# Redesigning a minibinder for a HotDog ACOT-type domain-containing protein

Our target is a HotDog ACOT-type domain-containing protein.

Target sequence: MRFLSRRLVMPNDLNYANALFGGRALEWIDEEAAMYAICQLGTNSLVTKHIGEISFESPALQGDIVEFGLEIKAVGKSSITVSCLVRNKATKKTICLADDIVFVQVDPVTRLPMPHGKNIELLKTQTEEELQTLNMLKSDQG

Starting binder: MSEIEITVIVEIENPDDGIRLAVLALDLFEDEFVNPNSKLSVSVDQERIKDTNLDEVRIKIRRTN

Folding the sequences together gives this model.
């Protein structure tokens, strides 16, 4: 799992309880996961088909830095499943885990599913060769 | 233990609008249930409606103890 991006929690990101809005976090998760999927597949003709249940485990507060850890979980014929771990950068406390985000490549004209030609072994090998996929001990093992 | 679930079901022409609607629904619902000790969750499913150019988007928002 690679932590590729970070966001600063600003005053306009807060709900009435002075914590990061769940919808703001969901928007960030979708953006980060989509960008990762686009880069892995080499295509931007993707639609979000499914976001599995995301439980908000701890709040993010104003001034917190939130980081996004991304990993490929599965690769189908026309689909890719990504997980995104959202955590406080300073404390490493989990804000939420989006473990099941499914994107489907579609034909840009017909919008029907279209094979992307990738497989999970190829993508995981490329990620490891590029660098820090081996650094997974920091996110889950403490 | 208590559980409250709200399901929003809409039909959309632009598949990219599904996530936008989920973000708006989650933010609105969250403001109605401001409780720091509650657990909030969301899920989204989006499917093309057969023989149409529309997608059905199902957004589930759940609060549990």
């Amino acid at each position: 799992m690679r932590f590729l991006s970070r966001r600063l929690v600003m005053p306009n990101d807060l709900n009435y309880a002075n914590a990061l809005f769940g919808g703001r976090a969901l928007e960030w998760i979708d953006e980060e996961a989509a960008m990762y999927a686009i880069c892995q597949l080499g295509t931007n003709s993707l639609v979000t088909k499914h976001i599995g249940e995301i439980s908000f485990e701890s709040p993010a507060l104003q001034g917190d830095i939130v980081e996004f850890g991304l990993e490929i979980k599965a690769v189908g014929k026309s689909s890719i499943t990504v997980s995104c771990l959202v955590r406080n950068k300073a404390t490493k406390k989990t804000i939420c885990l989006a473990d099941d985000i499914v994107f489907v490549q579609v034909d840009p004209v017909t919008r029907l599913p279209m094979p992307h030609g990738k497989n999970i072994e190829l993508l995981k090998t490329q990620t490891e060769e590029e660098l820090q996929t081996l650094n997974m001990l920091k996110s889950d093992q403490g | 233990m208590s559980e409250i679930e709200i399901t929003v079901i809409v039909e959309i022409e632009n598949p990219d609008d599904g996530i936008r609607l989920a973000v708006l629904a989650l933010d609105l619902f969250e403001d109605e249930f401001v409780n720091p000790n509650s657990k909030l969750s969301v899920s989204v499913d989006q499917e093309r409606i057969k023989d149409t150019n529309l997608d059905e988007v199902r957004i589930k928002i759940r609060r549990t103890n």

Every structure and every shift in binding we discuss is computed, not measured.

## Gln46 to Glu, Arg48 to Gln, Arg62 to His

The starting binder is our first template. In its second strand, Gln46 pairs backbones with target Lys49, and Arg48 grazes target Thr110 and Arg111. In its third, Arg62 forms a salt bridge with target Glu53.

These changes are expected to lower affinity sharply. No reliable pose emerges, so we can only suspect the loss of Arg62's charge.

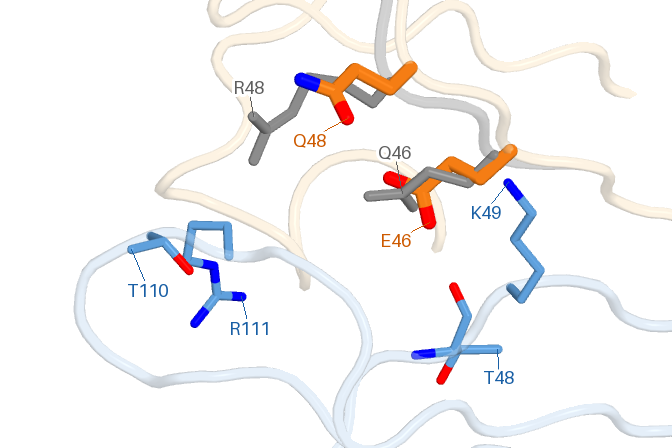
Gln46 to Glu and Arg48 to Gln near target Lys49, Thr110 and Arg111, with old side chains gray, new ones orange and target residues blue. The close-ups each come from a single predicted structure, whose polar contacts are dashed; only those that persist from model to model count as bonds in the text.

## Val23 to His, Asp31 to Tyr, Arg62 to Asp

On the binder's helix, Val23 rests against target Gly23, Leu26 and Glu27, and Asp31 against target Phe21. Arg62 pairs with target Glu53.

Once these changes are introduced, the predicted interaction weakens greatly, with no dependable pose. Histidine may crowd the target's helix, and aspartate could repel Glu53.

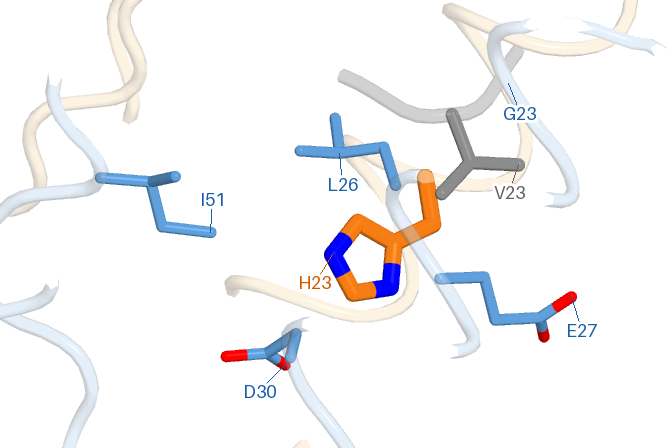
Val23 to His beside target Gly23, Leu26 and Glu27.

## Pro15 to Ser, Glu30 to Thr, Glu47 to Arg

The binder's Pro15 sits against target Val47 and Arg111. Glu30 touches target Phe21 and hydrogen-bonds to target Asn15 and the Gly22 backbone. Glu47 brushes target Lys49.

This variant's modelled grip is far looser. All three new residues only skim the target. Threonine is probably too short to make glutamate's hydrogen bonds.

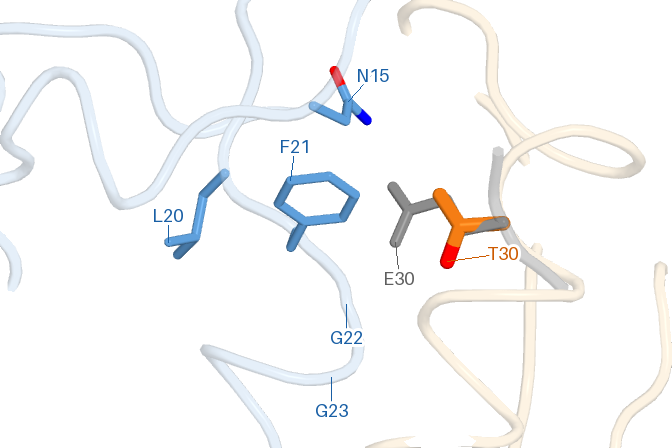
Glu30 to Thr near target Asn15, Phe21 and Gly22.

## Ala22 to Ile, Asp27 to Met, Ser43 to Tyr

The binder's Ala22 grazes target Leu26. Asp27 touches target Phe21 and Gly23, hydrogen-bonding to the glycine's backbone. Ser43, in the second strand, lies against target Glu53.

Predicted engagement wanes steeply, and no pose is convincing. Every replacement is bulkier, so crowding is plausible.

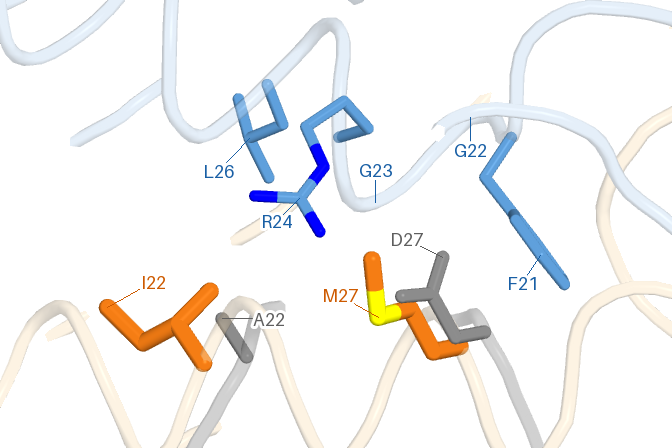
Asp27 to Met and Ala22 to Ile near target Phe21, Gly23 and Leu26.

## Ile19 to Val, Asp31 to Ile, Gln46 to Asn

Ile19, on the binder's helix, contacts target Asp30, Thr48 and Ile51. Asp31 meets target Phe21, and Gln46 pairs with target Lys49.

This round is expected to raise affinity, and it becomes the template. Val19 keeps Asp30 and Thr48 but releases Ile51. Ile31 offers Phe21 a hydrophobic partner, likely a better match than a charge. Asn46 keeps the pairing and adds hydrogen bonding and packing with Lys49. We cannot divide the credit.

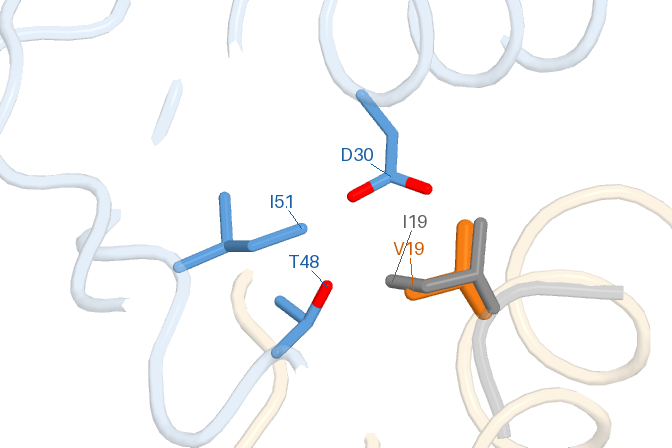
Ile19 to Val beside target Asp30, Thr48 and Ile51.

## Ser43 to Ala, Leu54 to Met, Asp55 to Gln

The binder's Ser43 touches target Glu53. Leu54, in a loop, grazes target Arg111, with which Asp55 forms a salt bridge.

With these changes, the computed interaction weakens greatly. Ala43 hardly reaches the target, and neither Met54 nor Gln55 keeps steady contact. Losing the charge pair and serine's hydroxyl may both matter.

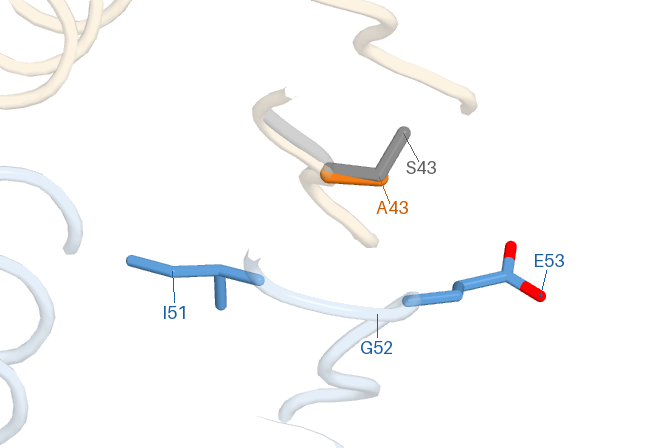
Ser43 to Ala beside target Ile51, Gly52 and Glu53.

## Val19 to His, Ala22 to Trp, Ser43 to Arg

In the template, Val19 rests on target Asp30 and Thr48, Ala22 brushes target Leu26, and Ser43 meets target Glu53.

The predicted grip is much looser, with no trustworthy pose. The binder's helix may lack room for rings here.

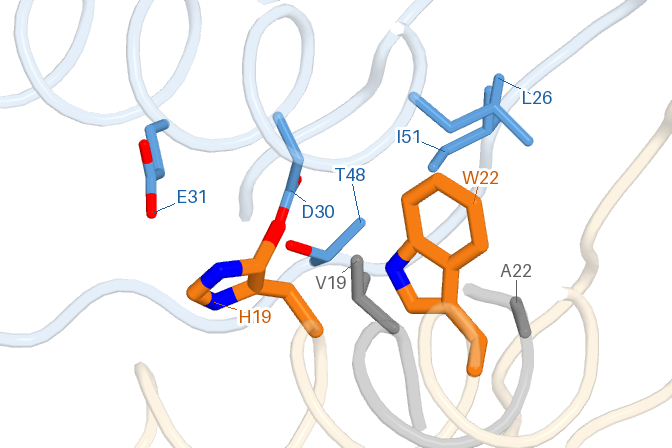
Val19 to His and Ala22 to Trp near target Leu26, Asp30 and Thr48.

## Glu30 to Trp, Ser43 to Arg, Val44 to Ile

The binder's Glu30 hydrogen-bonds to target Asn15 and Gly22, and Ser43 touches target Glu53. Val44 pairs backbones with target Ile51 and packs against it.

Modelled engagement falls steeply. Trp30 finds no steady partner, Arg43 lies against target His50 and Gly52, and Ile44 keeps Ile51 while adding a hydrogen bond to His50. As with threonine, losing Glu30's hydrogen bonds is a likely cost.

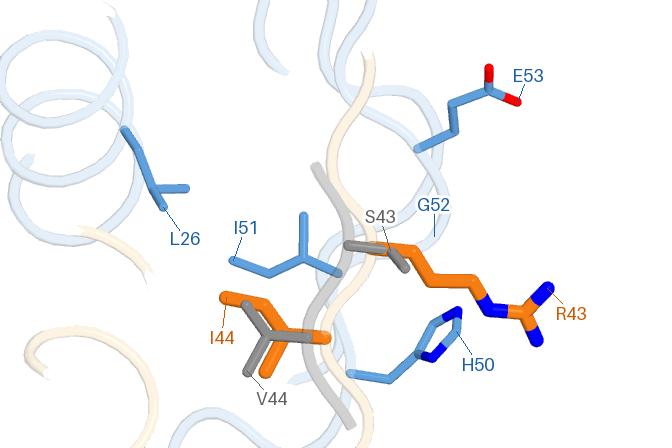
Val44 to Ile and Ser43 to Arg along target His50, Ile51, Gly52 and Glu53.

## Lys39 to Asn, Leu40 to Val, Asn46 to Thr

In the binder's second strand, Lys39 forms a salt bridge with target Glu57. Leu40 and Asn46 both pair and pack with the target, at Phe56 and Lys49 respectively.

These changes are expected to cut affinity severely. Asn39 loses steady contact, Val40 only skims Phe56, and Thr46 keeps its hydrogen bonds but not its packing. The strand seems to loosen at both ends.

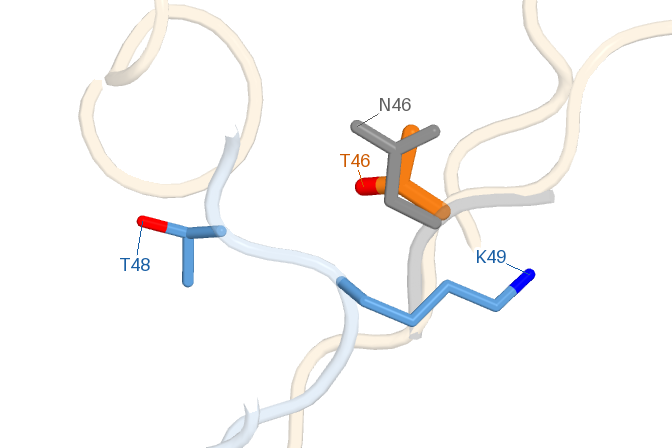
Asn46 to Thr beside target Thr48 and Lys49.

## Val23 to Ser, Asp27 to Thr, Val44 to Lys

The binder's Val23 contacts target Gly23, Leu26 and Glu27. Asp27 touches target Phe21 and hydrogen-bonds to target Gly23, while Val44 pairs with target Ile51.

After these changes, the predicted interaction persists about unaltered, so we keep the template. Thr27 drops the bond to Gly23, but Ser23 bonds to both Gly23 and Glu27. Lys44 keeps Ile51 and bonds to target Thr48's backbone. Gains and losses may cancel.

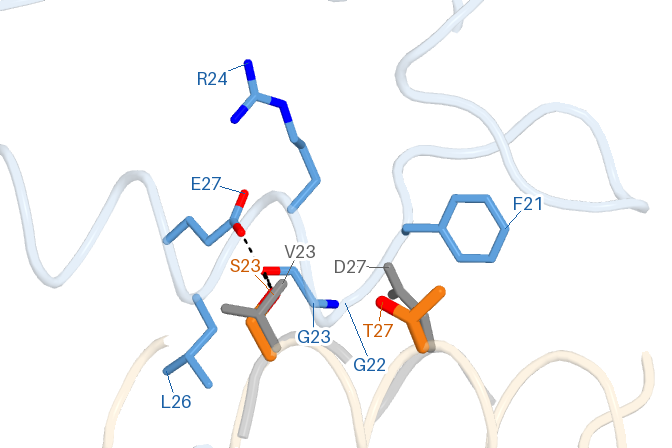
Val23 to Ser and Asp27 to Thr near target Phe21, Gly23 and Glu27.

## Val23 to Ala, Asp27 to Asn, Lys39 to Arg

Again Val23 sits against target Gly23, Leu26 and Glu27, and Asp27 against target Phe21 and Gly23. Lys39 pairs with target Glu57.

The computed grip is tighter, and this becomes the template. Ala23 releases Leu26, while Asn27 and Arg39 keep their predecessors' contacts. The contacts don't explain the gain, though a smaller residue and a neutral amide may sit more comfortably against the target's helix.

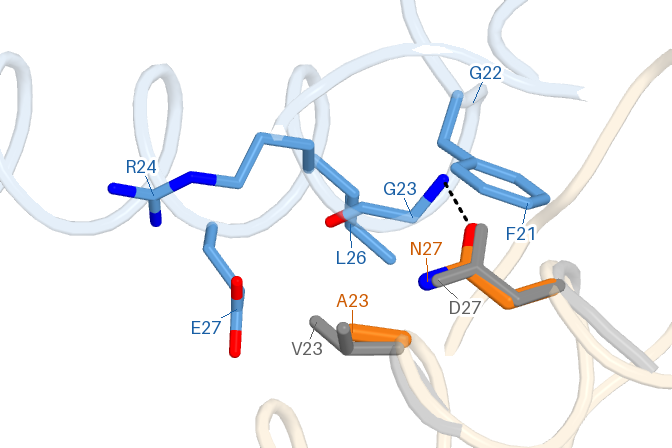
Asp27 to Asn and Val23 to Ala near target Phe21, Gly23 and Glu27.

## Asn27 to Asp, Val44 to Ile, Thr64 to Val

The binder's Asn27 meets target Phe21 and Gly23, and Val44 pairs with target Ile51. Thr64, in the third strand, has no steady partner.

Predicted engagement wanes. Asp27 keeps the same contacts, Ile44 again adds a bond to target His50, and Val64 stays clear. The binder's Leu40 stops packing on target Phe56. A preference for neutral Asn27 would fit, but this round doesn't isolate it.

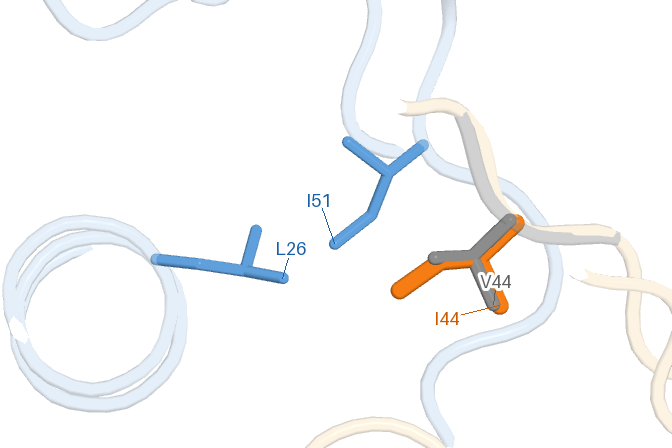
Val44 to Ile near target Leu26 and Ile51.

## Leu26 to Phe, Asp45 to Trp, Arg48 to Lys

Leu26, on the binder's helix, nestles against target Gly22, Gly23 and Phe56. Asp45 hydrogen-bonds to target His50, and Arg48 grazes target Thr110 through Leu112.

This round is expected to lower affinity greatly. Phe26 keeps the same neighbors, Trp45 trades the hydrogen bond for packing, and Lys48 touches target Arg111. Leu40 again stops packing on Phe56. The lost bond or the added bulk could be responsible.

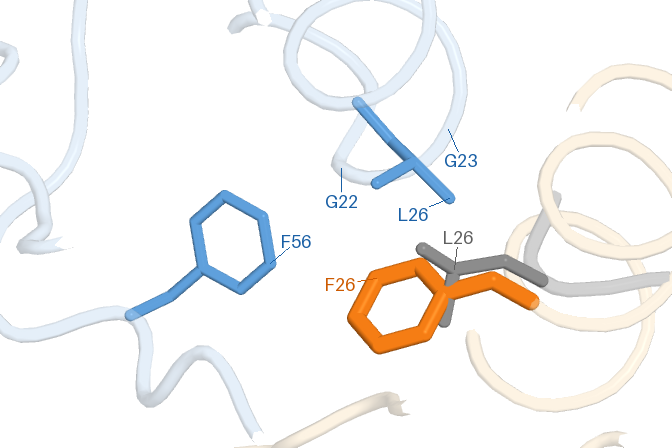
Leu26 to Phe beside target Gly22, Gly23 and Phe56.

## Ser41 to Ala, Asp45 to Asn, Asn46 to Asp

The binder's Ser41 hydrogen-bonds to target Glu53 and touches target Ser55. Asp45 bonds to target His50, and Asn46 to target Lys49.

Once these are introduced, the modelled interaction weakens drastically, leaving no reliable pose. Removing a hydroxyl and moving a charge may upset the strand's polar contacts.

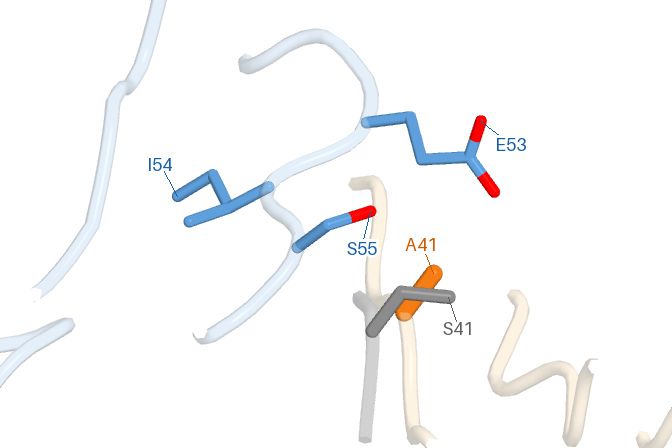
Ser41 to Ala beside target Glu53, Ile54 and Ser55.

## Pro36 to Tyr, Ser43 to Tyr, Asp45 to Tyr

Pro36, in a binder loop, brushes target Ala17. Ser43 touches target Glu53, and Asp45 bonds to target His50.

The predicted grip is far looser, and the pose shifts. Tyr36 lands on target Glu57 through Pro59, Tyr43 lies on His50, and Tyr45 has no steady partner. Helix contacts with target Val47, Phe56 and Phe21 are lost, suggesting the rings displace the binder.

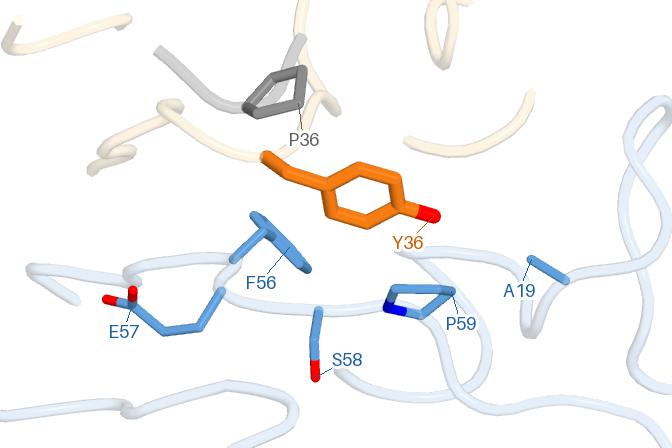
Pro36 to Tyr near target Glu57, Ser58 and Pro59, with the old binder laid onto the new pose.

## Asn14 to Tyr, Ser41 to Asp, Ser43 to Leu

The binder's Asn14, in a loop, has no steady partner. Ser41 and Ser43 both touch target Glu53, the former with a hydrogen bond.

Computed engagement drops steeply, with no convincing pose. Asp41 would likely repel Glu53, and leucine may fit poorly beside it.

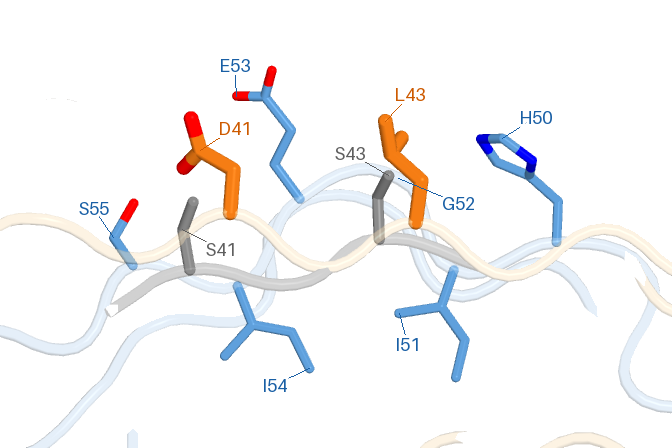
Ser41 to Asp and Ser43 to Leu along target His50 through Ser55.

## Asn27 to Gln, Arg39 to Gln, Val42 to Thr

The binder's Asn27 meets target Phe21 and Gly23, and Arg39 pairs with target Glu57. Val42 pairs backbones with target Ile54 and packs against target Leu26.

These changes are expected to lower affinity sharply. Gln27 loses the hydrogen bond to Gly23, Gln39 loses the salt bridge, and Thr42 keeps the pairing but releases Leu26. Similar shapes apparently cannot replace a charge or a hydrophobic surface.

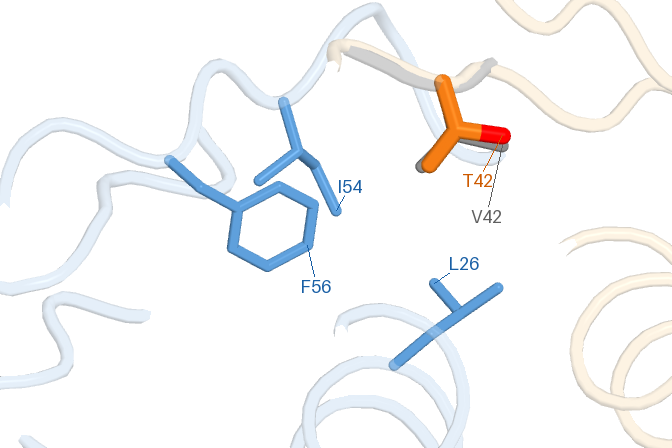
Val42 to Thr near target Leu26, Ile54 and Phe56.

## Leu26 to Glu, Asn27 to Met, Pro36 to Asn

The binder's Leu26 rests on target Gly22, Gly23 and Phe56. Asn27 bonds to target Gly23, and Pro36 grazes target Ala17.

With these in place, the predicted interaction weakens greatly, and no pose is dependable. Glutamate would probably bury a charge beside Phe56, and methionine lacks asparagine's hydrogen-bonding amide.

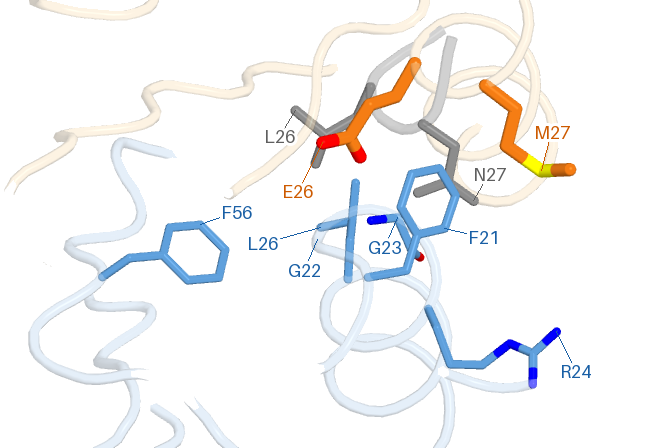
Leu26 to Glu and Asn27 to Met near target Phe21, Gly22, Gly23 and Phe56.

## What this target wants

Our best design carries Ile19 to Val, Asp31 to Ile and Gln46 to Asn, followed by Val23 to Ala, Asp27 to Asn and Lys39 to Arg. It is predicted to bind better than the start, with a confidently modelled interface.

Final binder: MSEIEITVIVEIENPDDGVRLAALALNLFEIEFVNPNSRLSVSVDNERIKDTNLDEVRIKIRRTN

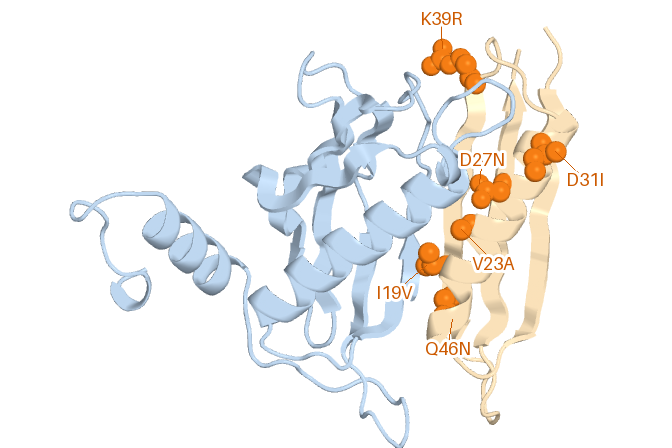
The final complex, with the target pale blue, the binder pale orange and side chains that differ from the start as orange spheres.

Because changes came in groups, preferences at single positions remain inferences. The predictions favor a binder strand that pairs, through positions 40, 42, 44 and 46, with target Phe56, Ile54, Ile51 and Lys49. Leu40 and Val42 add hydrophobic packing, Asn46 adds polar contact, and position 44 appears to tolerate lysine as well as valine. Small, polar Ser41 and Ser43 suit target Glu53, and Asp45 suits target His50. Arg39, Glu47 and Arg62 complement the charges of target Glu57, Lys49 and Glu53.

On the binder's helix, the predictions favor compact residues at 15, 19, 22 and 23, leucine at 26 against target Phe56, and a short polar residue such as asparagine at 27. Glu30 reaches target Asn15 and Gly22, and hydrophobic Ile31 covers target Phe21.

They disfavor bulky residues where the helices meet, acids facing target Glu53, neutral replacements for salt bridges, and every tested substitute for the binder's Glu30, Ser41, Ser43 and Asp45.